Mutating an antibody Fv against a glutaredoxin family protein

The target is a glutaredoxin family protein: MAIPDVVLLTKADCHLCTEARAAVERVTKSLGVQWTEQRIDSDPQLQERFAEEIPVVLVNGIQRDFWKIDEERLTRTLKKVLES

The starting antibody Fv, numbered sequentially along each chain, is: VH: QVQLVQSGAEVKKPGASVKVSCKASGYSFEYSIIHWVRQAPGQGLEWMGRILALYDTTKYAPRLQDRVTMTRDTSTSTVYMELSSLRSEDTAVYYCARYIRYTSPLGYWGQGTTVTVSS VL: DVVMTQSPLSLPVTLGQPASISCKSSQSLSLPLVKGDLNWFQQRPGQSPRRLIYEISKRDSGVPDRFSGSGSGTDFTLKISRVEAEDVGVYYCMQHLHSPYTFGQGTRLEIK

A model of the two together, with the target as the first chain:
């Protein structure tokens, strides 16, 4: 039974981040999965890779969604990890 | 199905500009990330940059950033790549390629647009 | 820029035999939170490139299971378990962790 590592990447002055947090919280709570938030503001490598795509959802280190989070698809992604 | 259809071949003189279009169909254009990749004759692939349709924001390869401009027209689901101050070494096939949501970039490619720069 | 170095650059293979292509990056493609920013593309003669492998080892839709990818850090491999005639073309690895995105120089696979 695999436990998904769910990370939401965010930054300061991020207008989409409030709804993204709510979306990730709703999905993960419904599945009993934990998630964490990672600010990128002081991490030059994460900024280089992600700054224009924030907010970003990573599952097991892989980008699975960005900007406006599709809750149905994230749910399917996490279920596949849990069932593996 | 997602399709990317590019504009036709172009012949240009050195110093001119070229503007290549890439029309996307299938899924929502708003959440599209469109990349441009070129291939000189007999050569490998070179990433030129990308445009994020939602925010109309761009990232360019440093080698090209002073000469390349990418824009989008959401009403026609079309992305444009303009390369200015053309040189003979800009002769290449120019491809647009699209991010497949949740499977990484460059999942769908256009048919390519041949740009020939000759003096 | 991250340099992606492929070997071999020319790969003649007998039909039905395995083939293996190496791709090495000049910088690690692993960060503490991010992995899988390594892809493989196939370009058949006269065609646009086609993605074969994404996330290091996942086959794209419609890609035969004779293709497999593996690796981590700086060392990555594309394998073809039994080469078929339609596999002729040029194969490229690509990283998209570091900007600009960069490709290997390509490996030309030919049937000998």
């Amino acid at each position: 039974m695999a436990i998904p590592d769910v990370v939401l990447l965010t930054k300061a002055d991020c207008h989409l981040c409030t709804e993204a947090r709510a979306a990730v919280e709703r999905v993960t709570k419904s599945l009993g999965v934990q998630w964490t938030e990672q600010r990128i503001d002081s991490d030059p490598q994460l900024q280089e890779r992600f700054a224009e795509e924030i907010p970003v959802v990573l599952v097991n280190g892989i980008q699975r969604d960005f900007w406006k989070i599709d809750e149905e698809r994230l749910t399917r992604t996490l279920k596949k990890v849990l069932e593996s | 199905q997602v399709q990317l259809v590019q504009s036709g071949a172009e012949v240009k003189k050195p110093g001119a500009s070229v503007k290549v279009s890439c029309k996307a169909s299938g899924y929502s254009f708003e959440y599209s990330i469109i990349h441009w990749v070129r291939q000189a004759p007999g050569q490998g692939l070179e990433w030129m940059g990308r445009i994020l349709a939602l925010y109309d924001t761009t990232k360019y390869a440093p080698r090209l950033q002073d000469r390349v401009t990418m824009t989008r027209d959401t009403s026609t689901s079309t992305v444009y790549m303009e390369l200015s101050s053309l040189r003979s070494e800009d002769t290449a096939v120019y491809y647009c390629a699209r991010y497949i949501r949740y499977t990484s970039p460059l999942g769908y490619w256009g048919q390519g647009t041949t740009v020939t720069v000759s003096s | 820029d991250v340099v992606m170095t492929q070997s071999p650059l020319s790969l003649p293979v007998t039909l039905g035999q395995p083939a293996s292509i190496s791709c090495k990056s000049s910088q690690s493609l692993s960060l503490p939170l991010v992995k899988g920013d390594l892809n493989w593309f196939q370009q058949r003669p006269g065609q646009s490139p086609r993605r074969l492998i994404y996330e290091i080892s996942k086959r794209d839709s419609g890609v035969p299971d004779r293709f497999s990818g593996s690796g981590s850090g700086t060392d990555f491999t594309l394998k073809i378990s039994r080469v078929e005639a339609e596999d002729v073309g040029v194969y490229y690895c690509m990283q998209h962790l570091h900007s600009p995105y960069t490709f290997g120089q390509g490996t030309r696979l030919e049937i000998k």

All structures and outcomes here come from computation, with no affinity ever measured.

The first mutant, light Lys35→Leu, is predicted to leave binding about the same. Either residue in this CDR-L1 position rests against target Gly61 and shares a backbone-to-backbone hydrogen bond with it. Leucine also reaches target Ile62, and light Leu33 picks up target Val7, but the added hydrophobic contact brings no clear benefit. The starting design remains the parent, the design on which the next mutation is made.

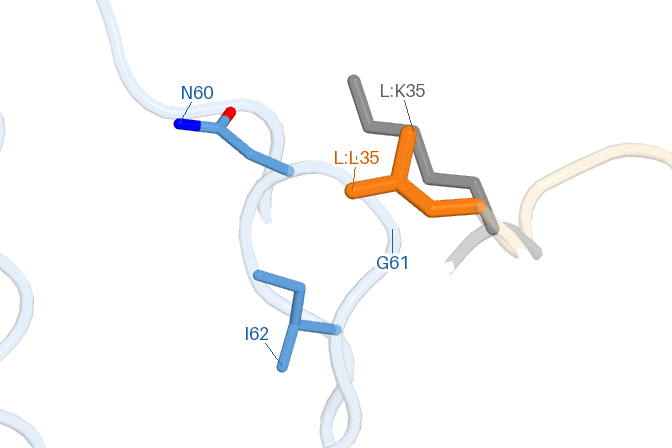
Light Lys35→Leu, with the old side chain in gray, the new one in orange, and target Asn60, Gly61 and Ile62 in blue. These views use one predicted model apiece and draw its polar contacts as dashes; some don't hold up in repeat predictions, and the text doesn't count them.

Heavy Arg101→Lys, in CDR-H3, is predicted to be harmless but no help. Lysine preserves the salt bridge to target Asp65 and the hydrogen bond to the backbone of target Lys68. It adds contact with target Phe66 and avoids arginine's close approach to the positive target Arg73. Elsewhere, light Asp37 loses its salt bridge to target Arg49, which may offset those gains. Arginine stays.

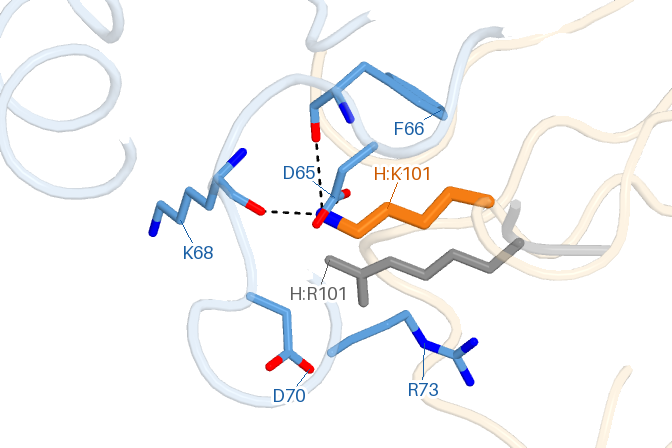
Heavy Arg101→Lys beside target Asp65, Phe66, Lys68 and Arg73.

Light Asp37→Glu is expected to enhance affinity greatly, and this mutant becomes the parent. Both acids form a salt bridge from CDR-L1 to target Arg49, so the contacts alone do not explain the gain. Glutamate is one methylene longer, and the extra reach may let it meet the arginine with better geometry.

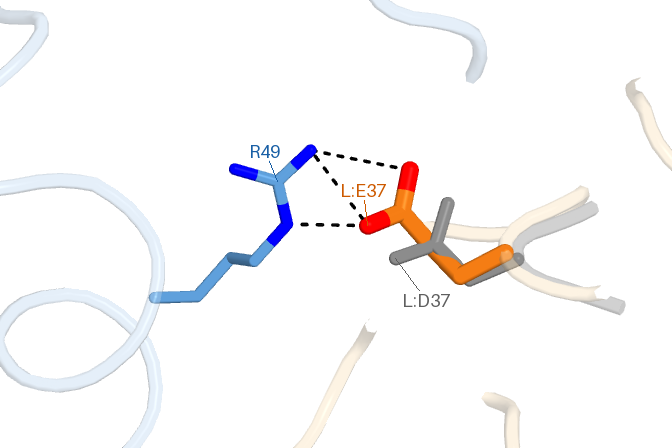
Light Asp37→Glu with target Arg49.

Light Lys35→Thr is predicted to strengthen binding, and it joins light Glu37 in the parent. Threonine retains the backbone hydrogen bond and the packing with target Gly61. It gives up the contact with target Ile62 that lysine makes in the Glu37 background, while light Ser99 eases away from target Glu48. No new contact accounts for the improvement. Since leucine made no difference earlier, a short, beta-branched side chain may simply suit this loop better than a longer one.

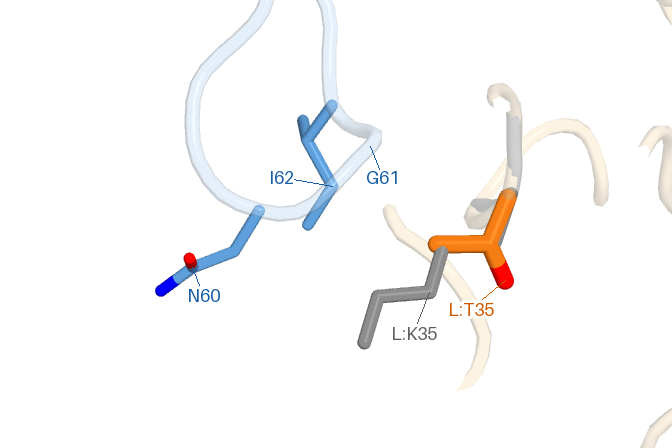
Light Lys35→Thr next to target Asn60, Gly61 and Ile62.

With light Leu33→Tyr, binding is predicted to weaken, so the parent keeps leucine. The leucine lies against target Gln38. Tyrosine maintains that contact, adds a hydrogen bond to the same glutamine and extends to target Val7. The new contacts look favorable and leave the loss unexplained, though the larger ring may be awkward to accommodate, or its hydroxyl costly to take out of water.

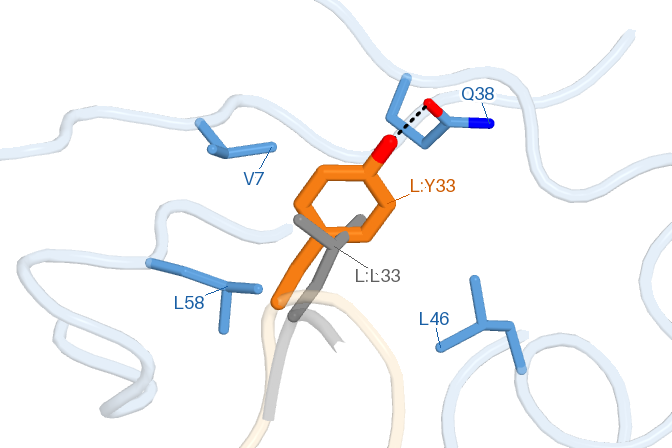
Light Leu33→Tyr among target Val7, Gln38, Leu46 and Leu58.

Heavy Tyr102→Asp is expected to have little effect on affinity and is not carried forward. This CDR-H3 tyrosine leans on target Asp70 and Arg73, hydrogen bonding to the former and, through its own backbone, to the latter. Aspartate keeps only the packing with Arg73, and heavy Arg101 now sits near that like charge. The tyrosine's extra contacts appear to be dispensable.

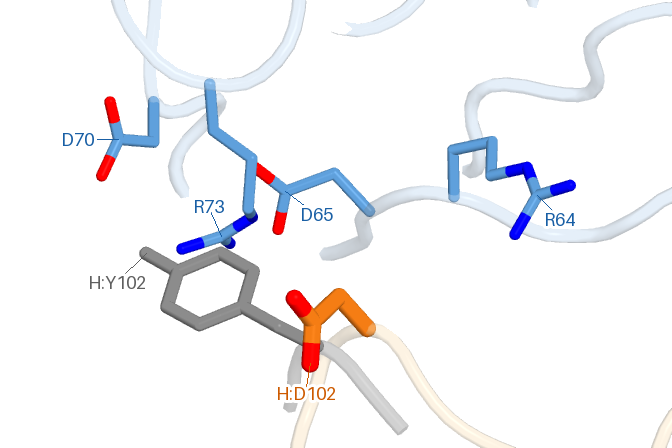
Heavy Tyr102→Asp with target Arg64, Asp65, Asp70 and Arg73.

In CDR-H2, heavy Leu52→Lys is predicted to be harmful and is dropped. Leucine touches target Glu52 and Trp67. Lysine stays against Glu52 and hydrogen bonds to its backbone, but it forms no salt bridge and loses the tryptophan. Hydrophobic contact with the indole ring seems to be worth more than the new bond, even with light Thr35 gaining contact with target Ile62.

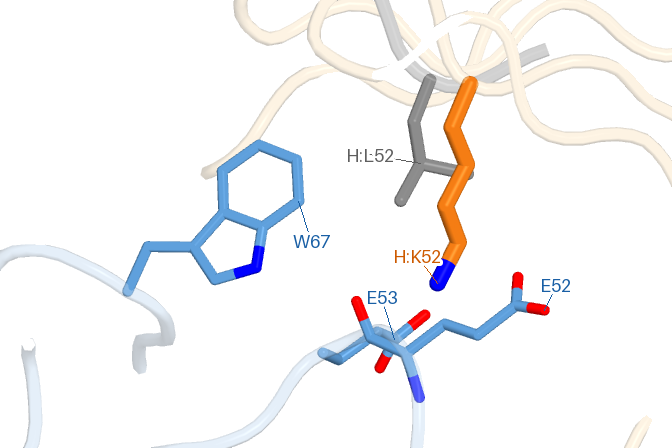
Heavy Leu52→Lys near target Glu52, Glu53 and Trp67.

The prediction for light Ser99→Tyr, in CDR-L3, is neutral. Serine only grazes target Glu48, whereas tyrosine is large enough to settle against it. Laying a ring on a flexible, charged side chain probably earns little, and the parent retains serine.

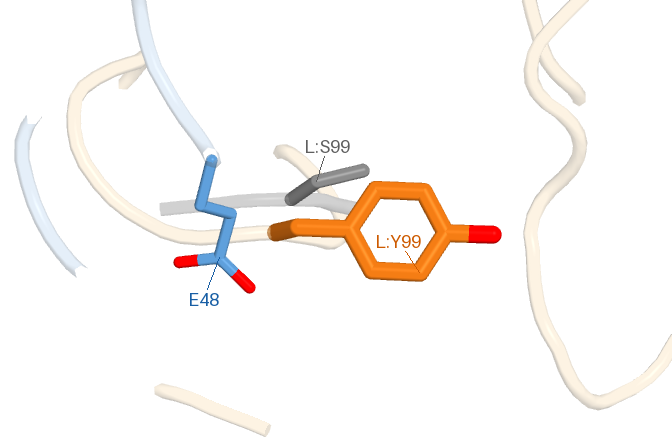
Light Ser99→Tyr beside target Glu48.

Light Glu37→Asp, which restores the starting residue, is expected to reduce affinity. The salt bridge to target Arg49 is again present with either acid. The preference for glutamate therefore holds with threonine as well as lysine at light position 35, supporting the idea that reach matters along with charge. Glutamate stays.

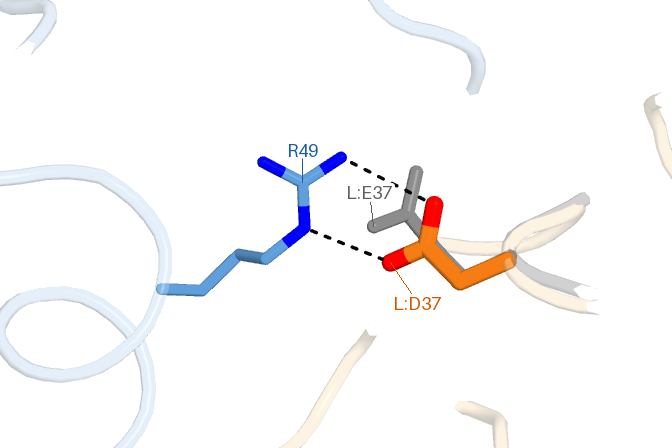
Light Glu37→Asp with target Arg49.

Heavy Tyr102→Asn is predicted to be harmless, without improving on the parent. Like aspartate, asparagine remains against target Arg73 but loses the hydrogen bond to it and the contacts with target Asp70. Heavy Arg101 again approaches Arg73, and light Ser99 gains contact with target Glu48. Similar outcomes for an acid and a neutral amide suggest that charge counts for little here.

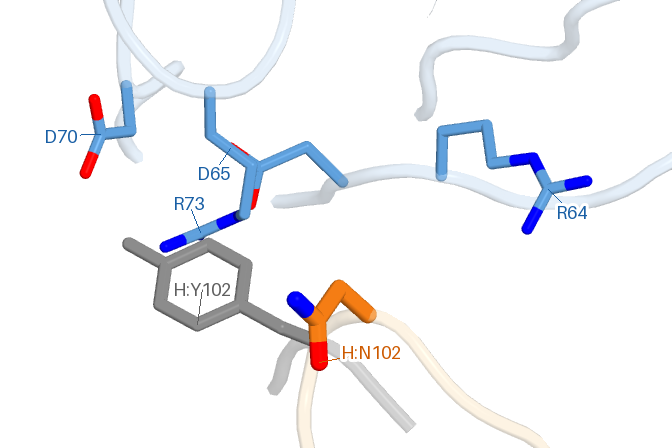
Heavy Tyr102→Asn alongside target Arg64, Asp65, Asp70 and Arg73.

Light Glu37→Pro is predicted to weaken binding sharply and is discarded. Proline has no charge to offer target Arg49 and scarcely reaches it. The changes also spread: light Glu55 loses its salt bridge to target Arg64 and its contact with target Ile62, and heavy Lys59 loses a hydrogen bond to the backbone of target Glu48. New contacts from light Leu31, Lys58 and His98 do not compensate. Beyond removing the acid, proline's rigid ring may distort the loop and shift how the antibody sits.

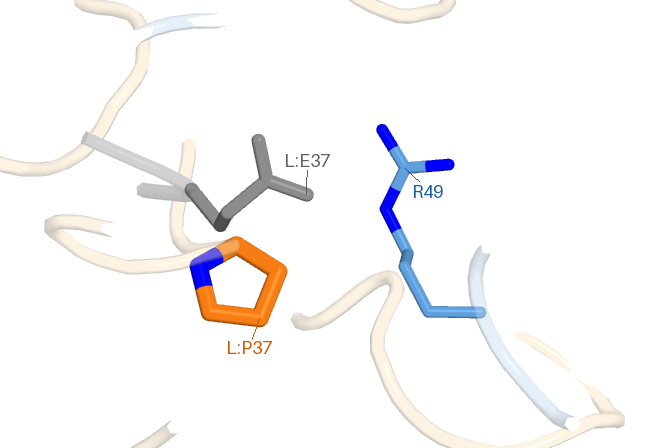
Light Glu37→Pro with target Arg49.

Little change in affinity is expected from heavy Ile33→Leu, in CDR-H1. Isoleucine presses against target Phe66, while its differently branched isomer leaves that ring and merely brushes target Glu53. Light Ser99 meanwhile gains contact with target Glu48. The loss may be tolerated because heavy Tyr99 and Arg101 also cover Phe66. The parent is unchanged.

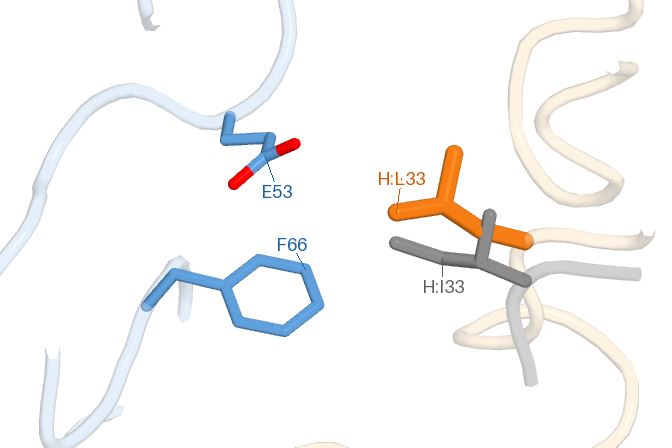
Heavy Ile33→Leu near target Glu53 and Phe66.

Heavy Tyr102→Glu is predicted neither to strengthen nor to weaken binding, so tyrosine stays. Glutamate lies against target Arg73 and forms a salt bridge with it. In exchange, the tyrosine's hydrogen bonds and its contact with target Asp70 disappear, and heavy Arg101 ends up close to Arg73. These effects may cancel, although the aspartate and asparagine mutants suggest that the position is just permissive.

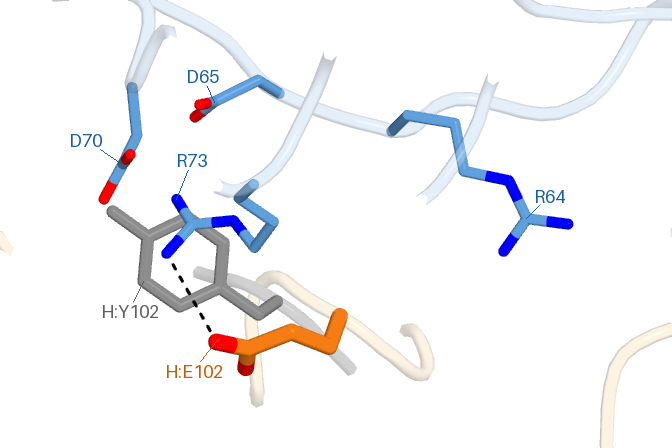
Heavy Tyr102→Glu among target Arg64, Asp65, Asp70 and Arg73.

For heavy Tyr31→Asn, the expected affinity is about that of the parent, which is retained. The CDR-H1 tyrosine touches target Trp67, whereas asparagine makes no consistent contact with the target. Heavy Leu52, Leu54 and Tyr55 also surround the tryptophan, and heavy Thr57 gains contact with target Glu52, which may be why the ring is not missed.

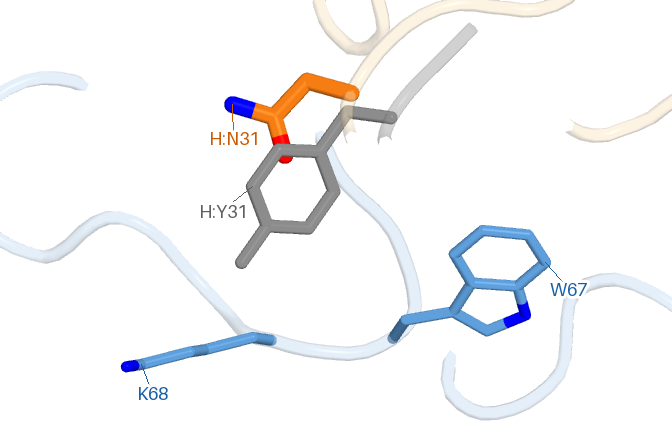
Heavy Tyr31→Asn beside target Trp67 and Lys68.

Light Val34→Leu is expected to reduce affinity and is set aside. Both side chains sit against target Phe50, so the contacts offer no explanation. Valine's compact, beta-branched shape may fit between CDR-L1 and the aromatic ring better than the longer leucine does.

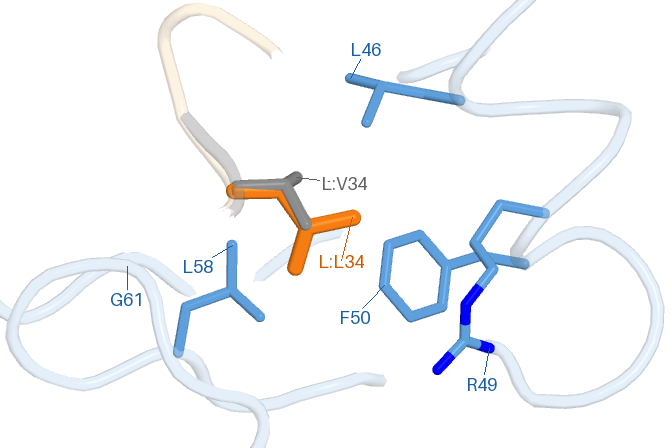
Light Val34→Leu with target Phe50 and nearby Leu46, Arg49, Leu58 and Gly61.

The best design overall carries light Lys35→Thr/Asp37→Glu and is predicted to bind far more strongly than the start, with a confidently modelled interface. Its sequence is: VH: QVQLVQSGAEVKKPGASVKVSCKASGYSFEYSIIHWVRQAPGQGLEWMGRILALYDTTKYAPRLQDRVTMTRDTSTSTVYMELSSLRSEDTAVYYCARYIRYTSPLGYWGQGTTVTVSS VL: DVVMTQSPLSLPVTLGQPASISCKSSQSLSLPLVTGELNWFQQRPGQSPRRLIYEISKRDSGVPDRFSGSGSGTDFTLKISRVEAEDVGVYYCMQHLHSPYTFGQGTRLEIK

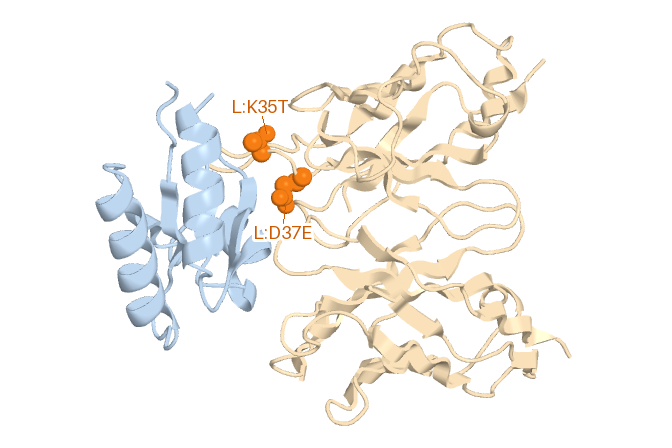
The final complex, with the target in pale blue, the antibody in pale orange, and light Thr35 and Glu37 as orange spheres.

Against this target, the predictions most clearly favor glutamate at light position 37, paired with target Arg49. Nearby they prefer threonine at light 35, whose backbone bonds to target Gly61, valine at light 34 against target Phe50, and leucine at light 33 against target Gln38. On the heavy chain they favor a hydrophobic leucine at 52 against target Trp67, and accept either arginine or lysine at 101 opposite target Asp65. The modelled interface also pairs heavy Arg50 with target Glu52 and light Glu55 with target Arg64, though no mutant tests those positions directly.

Heavy positions 31, 33 and 102 and light position 99 tolerate the replacements tried, with no predicted gain. The changes to avoid, by these predictions, are a shorter acid or especially proline at light 37, the bulkier tyrosine at light 33 or leucine at light 34, and lysine at heavy 52.